Q: The target is a barstar family protein from Prevotella communis: MASMKNMSEISFVSEFLHPTDSSSYYADILVVDSKDGLFEELNSKLAFPYFGFNWDALWDLYCDFHWIEQRYINIYHQGITQMPFHELSVYLGIVVDSCEERKNYSQHNVHFIFNSNEKDFIMDVIKKKQ

The starting binder is a nanobody, numbered sequentially along its chain: QVQLVESGGGLVQAGGSLRLSCAASGRSISRFDSGWFRQAPGKEREFVAVVERIGGSTDYAHSVKGRFTISRDNAKNTVYLQMNSLKPEDTAVYYCAVSMDLSDIADIRYWGQGTQVTVSS

This is the structural model for those sequences.
Amino acid sequence: MASMKNMSEISFVSEFLHPTDSSSYYADILVVDSKDGLFEELNSKLAFPYFGFNWDALWDLYCDFHWIEQRYINIYHQGITQMPFHELSVYLGIVVDSCEERKNYSQHNVHFIFNSNEKDFIMDVIKKKQ
Amino acid sequence: QVQLVESGGGLVQAGGSLRLSCAASGRSISRFDSGWFRQAPGKEREFVAVVERIGGSTDYAHSVKGRFTISRDNAKNTVYLQMNSLKPEDTAVYYCAVSMDLSDIADIRYWGQGTQVTVSS
């Protein structure tokens, strides 16, 4: 029952369901195979107010979702393990670290949701980063 | 947001040592990878060393491996580069940088102003 550091905000599902809930924001990130493809999807689906299309800019936005009114933010990733390993490692590191950074002062509950088909691979990458 | 100030450069004889410091302010650097780069006259800026934010793993350019050591003190918000067995070809301006990905030099936003290291023969 006890989760590893920040793992309660990361989950794996077989279907991306959007339950009716006016306090929830849903972003469906299509299958991506590159940093640039990931950035384009995130920018569009999370409606970034300004995005400089680099990892440092993504980090800043993931630490404070001030432009989104809904309390619950759900970011569904249809598939990311076709990204080059280095880029995937950087992204997953940002995901994990942003959960820790928001822990004490975010007004949002942010959930990073991945395809269950990719669970073992994603968890292996996250484990090696810790 | 993050300001970086290098110090510790200077003139040193070949075979000598220097220790560079990079003091960060504005934000904690504990959530960034921290690194050193250098630029010799007429050349492009090149990677020297990195210490990763998670686990503290380090990596080095081939030309400095075994001679240079990067370290970080999160309590002091400071990155260090210990340079031993210095050679004239180490002569350069040394820059501190922090980023979520130091391998993508064009996208690095936070750089120091640089400190000159000159190694005489």
């Amino acid at each position: 029952m006890a989760s590893m550091k920040n793992m309660s905000e990361i989950s794996f599902v077989s279907e991306f369901l959007h339950p009716t809930d006016s306090s929830s924001y849903y972003a469906d990130i299509l299958v991506v195979d590159s940093k640039d493809g990931l950035f384009e999807e995130l920018n569009s689906k999370l409606a970034f107010p300004y995005f400089g299309f680099n990892w440092d800019a993504l980090w800043d936005l993931y630490c404070d979702f001030h432009w989104i009114e809904q309390r619950y933010i759900n970011i569904y990733h249809q598939g990311i393990t076709q990204m080059p390993f280095h880029e995937l490692s950087v992204y997953l590191g940002i995901v994990v670290d942003s959960c820790e950074e928001r822990k004490n002062y975010s007004q949002h509950n942010v959930h990073f949701i991945f395809n269950s088909n990719e669970k073992d691979f994603i968890m292996d990458v996250i484990k090696k980063k810790q | 947001q993050v300001q970086l100030v290098e110090s510790g450069g200077g003139l040193v004889q070949a075979g000598g040592s220097l220790r560079l410091s990079c003091a960060a302010s504005g934000r904690s650097i504990s959530r960034f990878d921290s690194g050193w780069f250098r630029q010799a006259p007429g050349k492009e800026r090149e990677f020297v060393a990195v210490v990763e934010r998670i686990g503290g793993s380090t990596d080095y350019a081939h030309s400095v491996k075994g001679r240079f050591t990067i370290s970080r003190d999160n309590a002091k918000n400071t990155v260090y580069l210990q340079m031993n067995s210095l050679k004239p070809e180490d002569t350069a301006v040394y820059y501190c940088a922090v980023s979520m990905d130091l391998s993508d030099i064009a996208d690095i936003r936070y750089w120091g102003q640089g400190t000159q290291v000159t190694v005489s023969s």

A: None of these binders has been made or assayed, so every structure and outcome is a prediction.

Q: What does the first trial, R31Y/G55D in the binder's CDR1 and CDR2, do?

A: The pair is expected to help and becomes the template, the design that further edits build on. Binder R31 lies against target W59 and forms a salt bridge with E101, but sits near the positive K5. Y31 rests on target W59, D97 and E101 and hydrogen bonds to E101. Binder Y110 also gains a hydrogen bond to target D60. Position 55 makes no lasting contact either way. Relief of charge repulsion may contribute, though the edits are not separated.

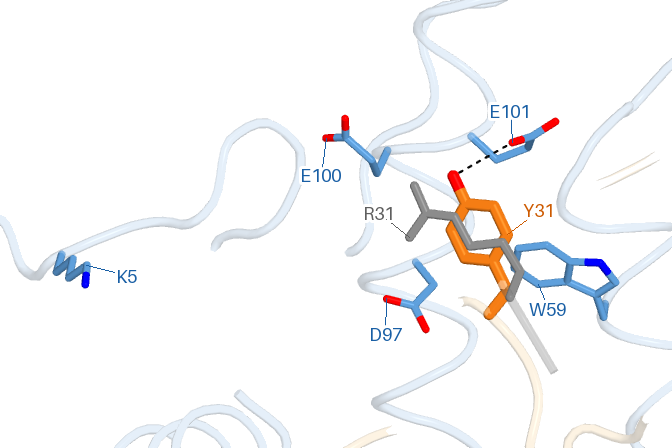
R31Y, with the old side chain gray, the new one orange, and target K5, W59, D97 and E101 blue. In every panel, a dashed line is a polar contact in that particular model; the text goes by what most predictions agree on, which may be fewer bonds.

Q: What about D104N in CDR3?

A: Predicted binding is about the same, so the template stays. Binder D104 only grazes target K35, and asparagine has no steady partner, suggesting that this charge matters little.

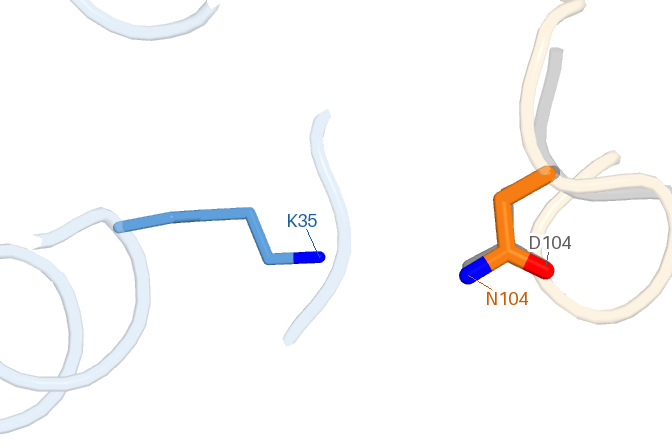
D104N beside target K35.

Q: And R27S/D101G, in CDR1 and CDR3?

A: This is a poorer predicted binder. Binder R27 packs against target C63 and pairs with the charge of E101, which serine hardly reaches. Binder D101 sits against target W55 and H86 and hydrogen bonds to H86, whereas glycine merely brushes D56. Either loss could be responsible.

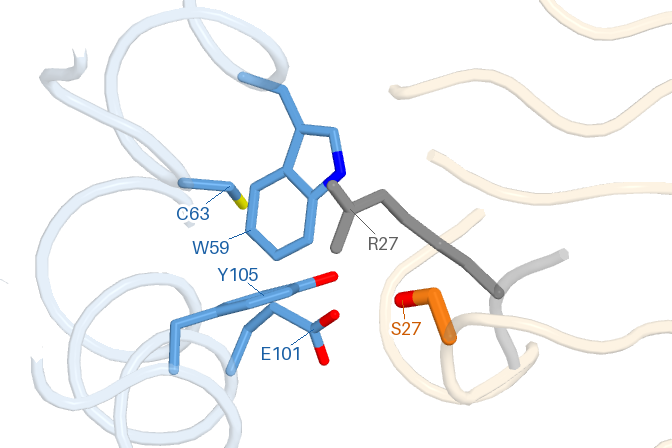
R27S with target W59, C63, E101 and Y105.

Q: How does D101N fare alone?

A: It is expected to hurt. Asparagine still touches target W55 but loses both the packing and the hydrogen bond with H86. Since the two side chains are similar in size, the histidine seems to prefer a charged carboxylate to a neutral amide.

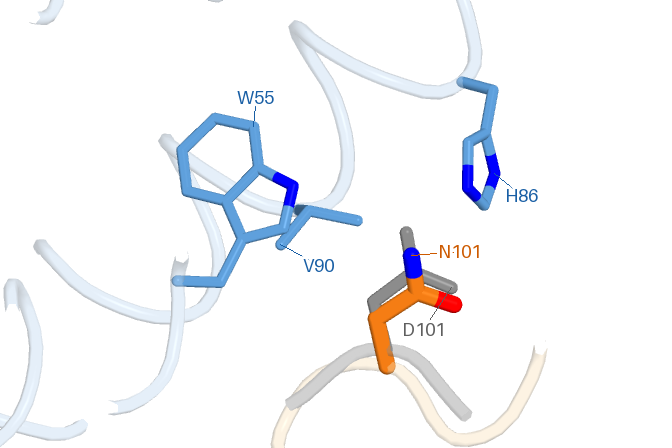
D101N with target W55, H86 and V90.

Q: What does I108T in CDR3 do?

A: By the model, binding is about as likely as before, and the edit is not kept. Both side chains only skim target D56. Elsewhere, binder R53 gains contact with target G93 and binder D104 a salt bridge to target K35, without evident benefit.

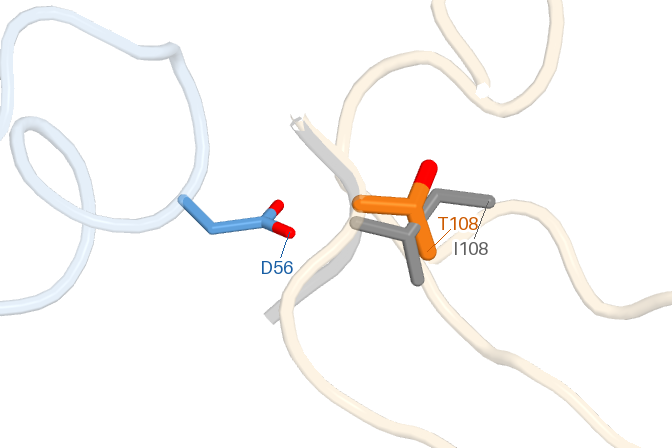
I108T next to target D56.

Q: What happens with D104N/Y110F, both in CDR3?

A: The design is less likely to bind, by the model. Phenylalanine still lies against target D56 but lacks the hydroxyl that bonds to D60. Binder R109 also loses its backbone hydrogen bond with target D56, and binder R27 its contact with target C63. Because D104N alone changes little, Y110F is the probable cause.

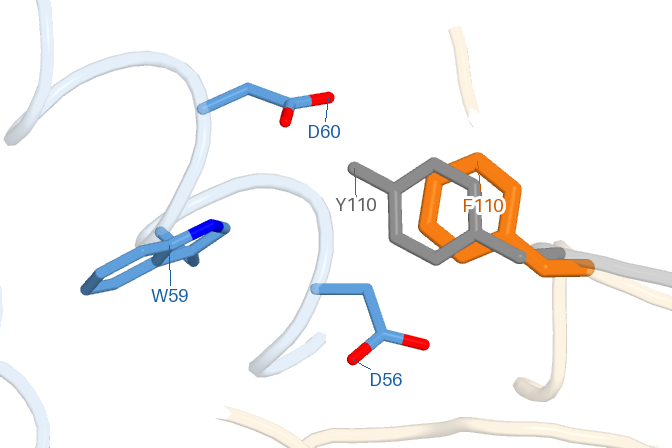
Y110F with target D56, W59 and D60.

Q: And Y31G in CDR1?

A: That is a far poorer predicted binder, with no reliable placement on the target. Glycine removes the ring that covers target W59, D97 and E101, along with the hydrogen bond to E101. This suggests that the tyrosine is an anchor, although glycine may also loosen the loop.

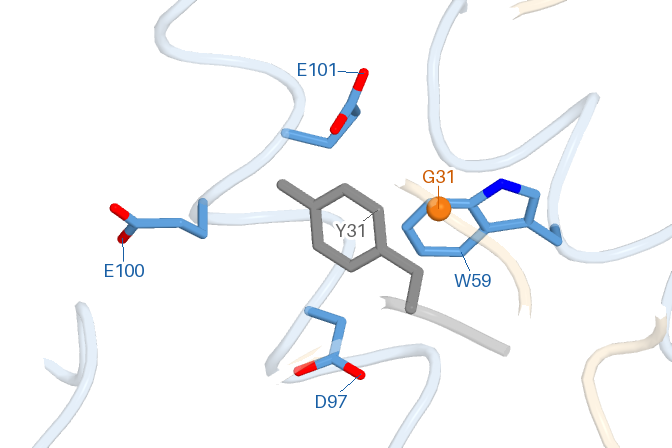
Y31G among target W59, D97, E100 and E101.

Q: How does R53W in CDR2 turn out?

A: It is expected to hurt badly. Binder R53 forms a salt bridge with target D97 while lying near the like charge of K129. With tryptophan, the model cannot settle on a complex. A bulky, rigid ring may not fit where a flexible, charged chain does.

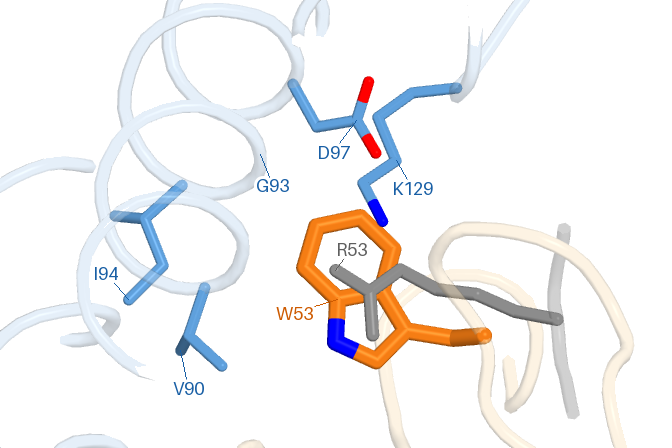
R53W with target G93, I94, D97 and K129.

Q: What about D101S in CDR3?

A: The model makes binding less likely. Serine has only glancing contact with target W55 and H86, and the hydrogen bond to H86 disappears. It is probably too short, and like asparagine it lacks aspartate's charge.

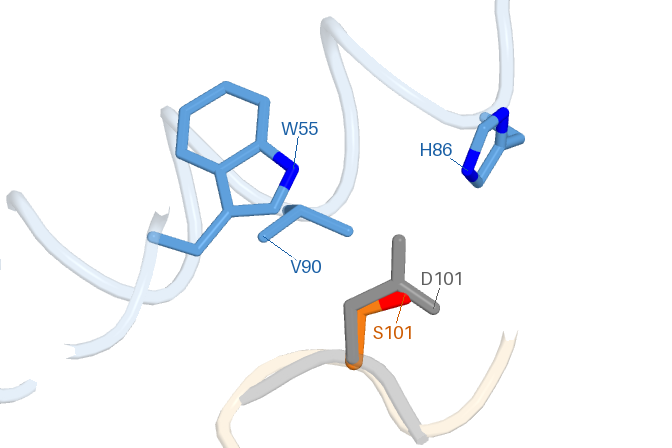
D101S near target W55, H86 and V90.

Q: What comes of S99F/S103V, also in CDR3?

A: The result is a much poorer predicted binder, with no trustworthy pose. In the template, binder S99 hydrogen bonds to target D56, while binder S103 scarcely meets target H86. Phenylalanine cannot make that bond and may crowd the site, but valine's share is unknown.

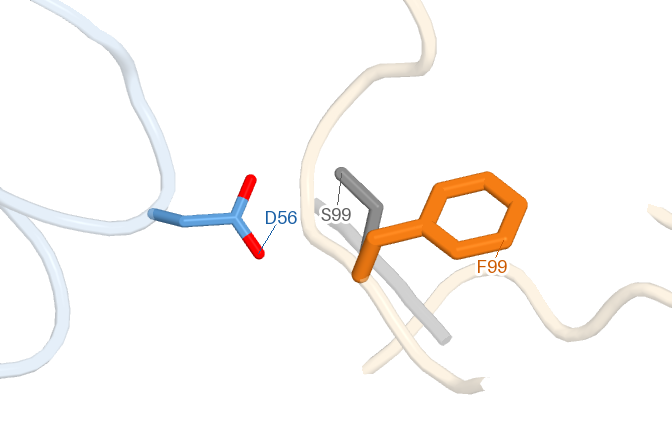
S99F beside target D56.

Q: And Y31A/Y110L, in CDR1 and CDR3?

A: Together they are expected to hurt. Alanine keeps contact with target W59 but gives up D97 and E101. Leucine retains neither the packing on target D56 nor the hydrogen bond to D60, and neighboring binder R109 loses its hold on target D56 too. Both tyrosines combine a broad ring with a hydrogen bond to an acid, so both losses may count.

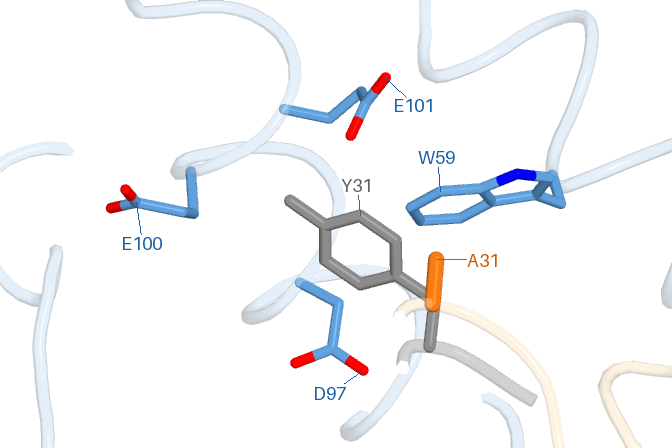
Y31A with target W59, D97, E100 and E101.

Q: What does M100Q in CDR3 do?

A: It gives a better predicted binder and is carried into the template. Like methionine, glutamine nestles against target W55, W59 and I94 and has a backbone hydrogen bond with D56. It offers similar length with a polar tip, but the unchanged contacts do not explain the gain.

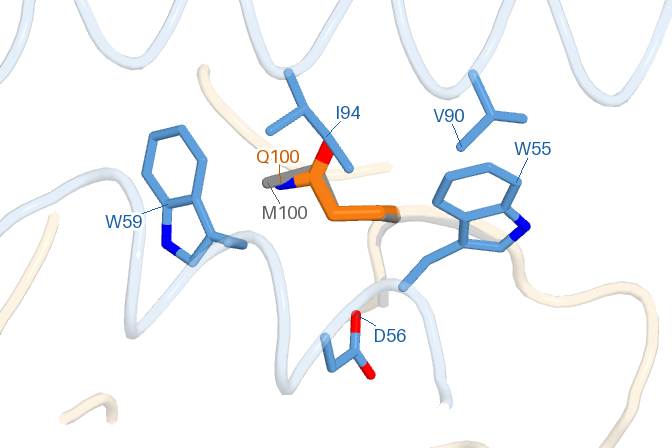
M100Q among target W55, D56, W59 and I94.

Q: How about S99M/D101R, on either side of that residue?

A: Binding becomes far less likely, by the model, and no dependable pose emerges. The edits replace the serine that bonds to target D56 and the aspartate that bonds to target H86. Added bulk and a reversed charge are both plausible causes, and this trial cannot tell them apart.

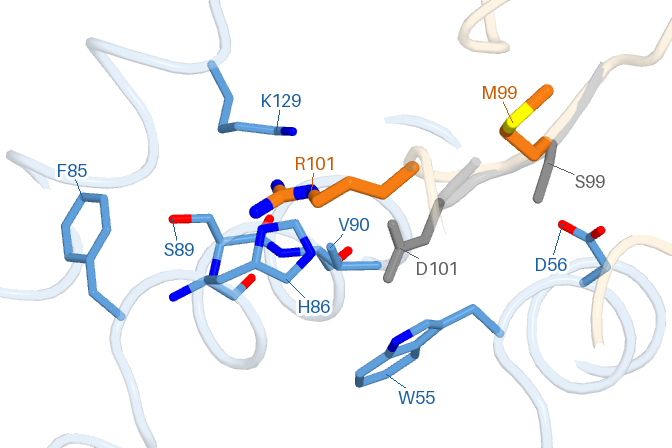
S99M/D101R laid onto the template's pose, with target W55, D56, H86 and V90.

Q: And Q100L?

A: It is expected to hurt a great deal. Leucine keeps the same contacts with target W55, W59, I94 and D56, but others lapse: binder Y31's hydrogen bond to the target E101 backbone, binder R53's salt bridge to target D97, and binder D101's packing on target W55. Leucine branches closer to the backbone than glutamine or methionine, so its shape may shift the surrounding interface.

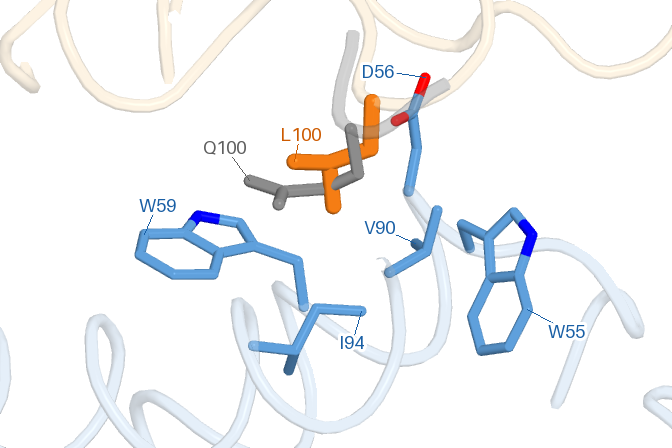
Q100L with target W55, D56, W59 and I94.

Q: What is the effect of F32V in CDR1?

A: This is a far poorer predicted binder. Binder F32 leans on target W59, which the shorter valine apparently cannot reach. The loop's other contacts change as well: binder R27 leaves target C63 and E101 for D60, and binder Y31 loses its bond to the target E101 backbone. The ring may help seat CDR1 as a whole.

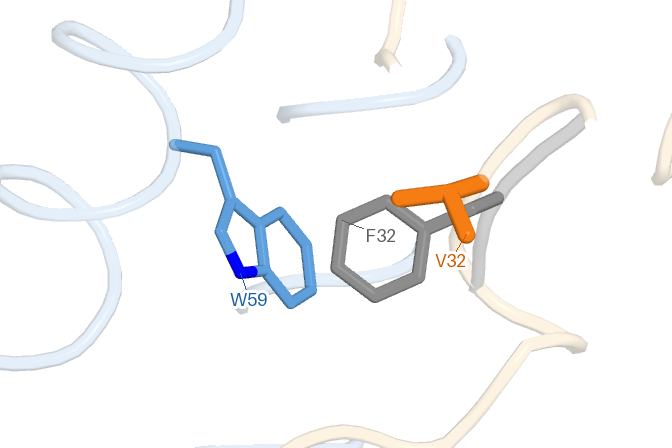
F32V beside target W59.

Q: What about R53H in CDR2?

A: By the model, this variant is less likely to bind. Histidine avoids the like charge of target K129 but trades the salt bridge with D97 for a hydrogen bond. Binder Y31 also loses its hydrogen bonds to target E101. Taken with R53W, this suggests that a long, flexible side chain suits the position better than a ring.

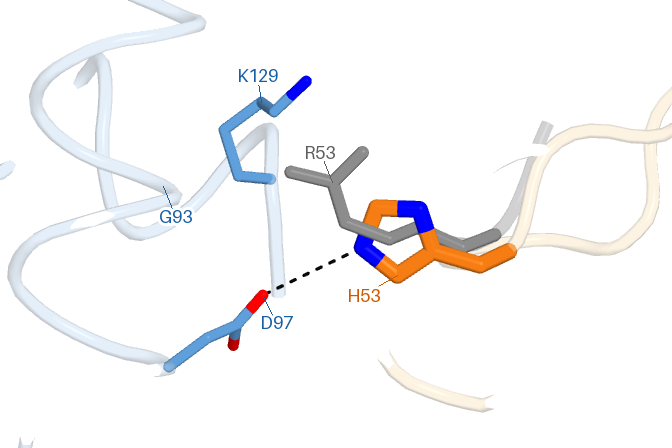
R53H with target G93, D97 and K129.

Q: How does F32M/D107V, in CDR1 and CDR3, fare?

A: The pair is expected to hurt severely, leaving the binder without a credible placement. It removes the ring against target W59 and the aspartate against target N54. F32V shows that position 32 is sensitive, but D107V could contribute too.

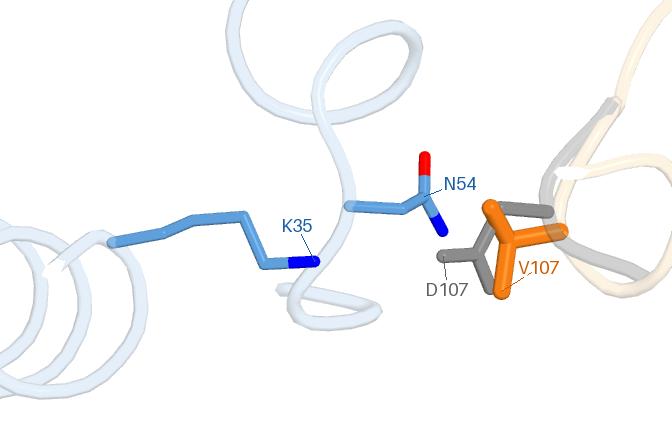
D107V near target K35 and N54.

Q: And R27T in CDR1?

A: It is expected to help, and it joins the template. Binder R27 lies against target W59 and C63 and forms a salt bridge with E101, whereas threonine has no steady contact. Binder R53 also loses its salt bridge to target D97, and binder R109 its contact with target N54. These losses leave the improvement unexplained.

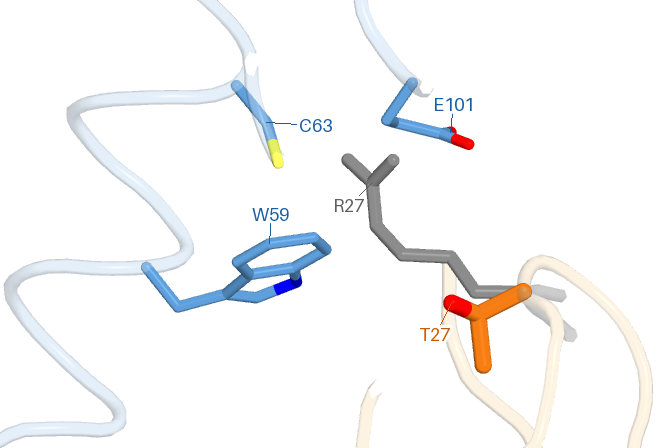
R27T with target W59, C63 and E101.

Q: Which design comes out best overall?

A: The one carrying R27T/R31Y/G55D/M100Q, a far better predicted binder than the start, with a confidently modelled interface: QVQLVESGGGLVQAGGSLRLSCAASGTSISYFDSGWFRQAPGKEREFVAVVERIDGSTDYAHSVKGRFTISRDNAKNTVYLQMNSLKPEDTAVYYCAVSQDLSDIADIRYWGQGTQVTVSS

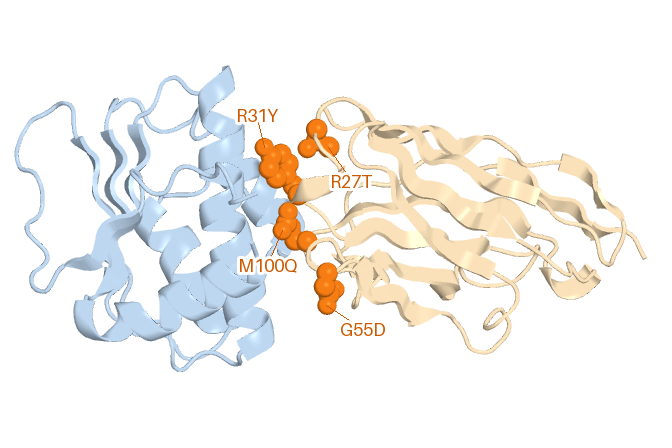
The final complex, with the target pale blue, the binder pale orange, and side chains that differ from the start as orange spheres.

Q: What does this target want from a binder?

A: The predictions favor covering its two tryptophans while offering hydrogen bonds to the nearby acids. In CDR1, that means tyrosine at binder position 31, against target W59, D97 and E101, and phenylalanine at binder position 32, also on W59. Threonine is preferred to arginine at position 27, despite making less contact. In CDR2, arginine fares best at position 53, although its salt bridge appears dispensable.

In CDR3, they favor binder Q100 against target W55, W59 and I94, and binder D101 for target H86. Binder S99, R109 and Y110 engage the acidic patch of target D56 and D60, where the tyrosine's hydroxyl seems to matter. Binder positions 104 and 108 tolerate the single edits tried.

The predictions argue against stripping the rings from binder positions 31 or 32, placing a ring at 53, using leucine at 100, or removing the carboxylate at 101. Bulk at 99 also looks risky, though it appears only alongside other edits.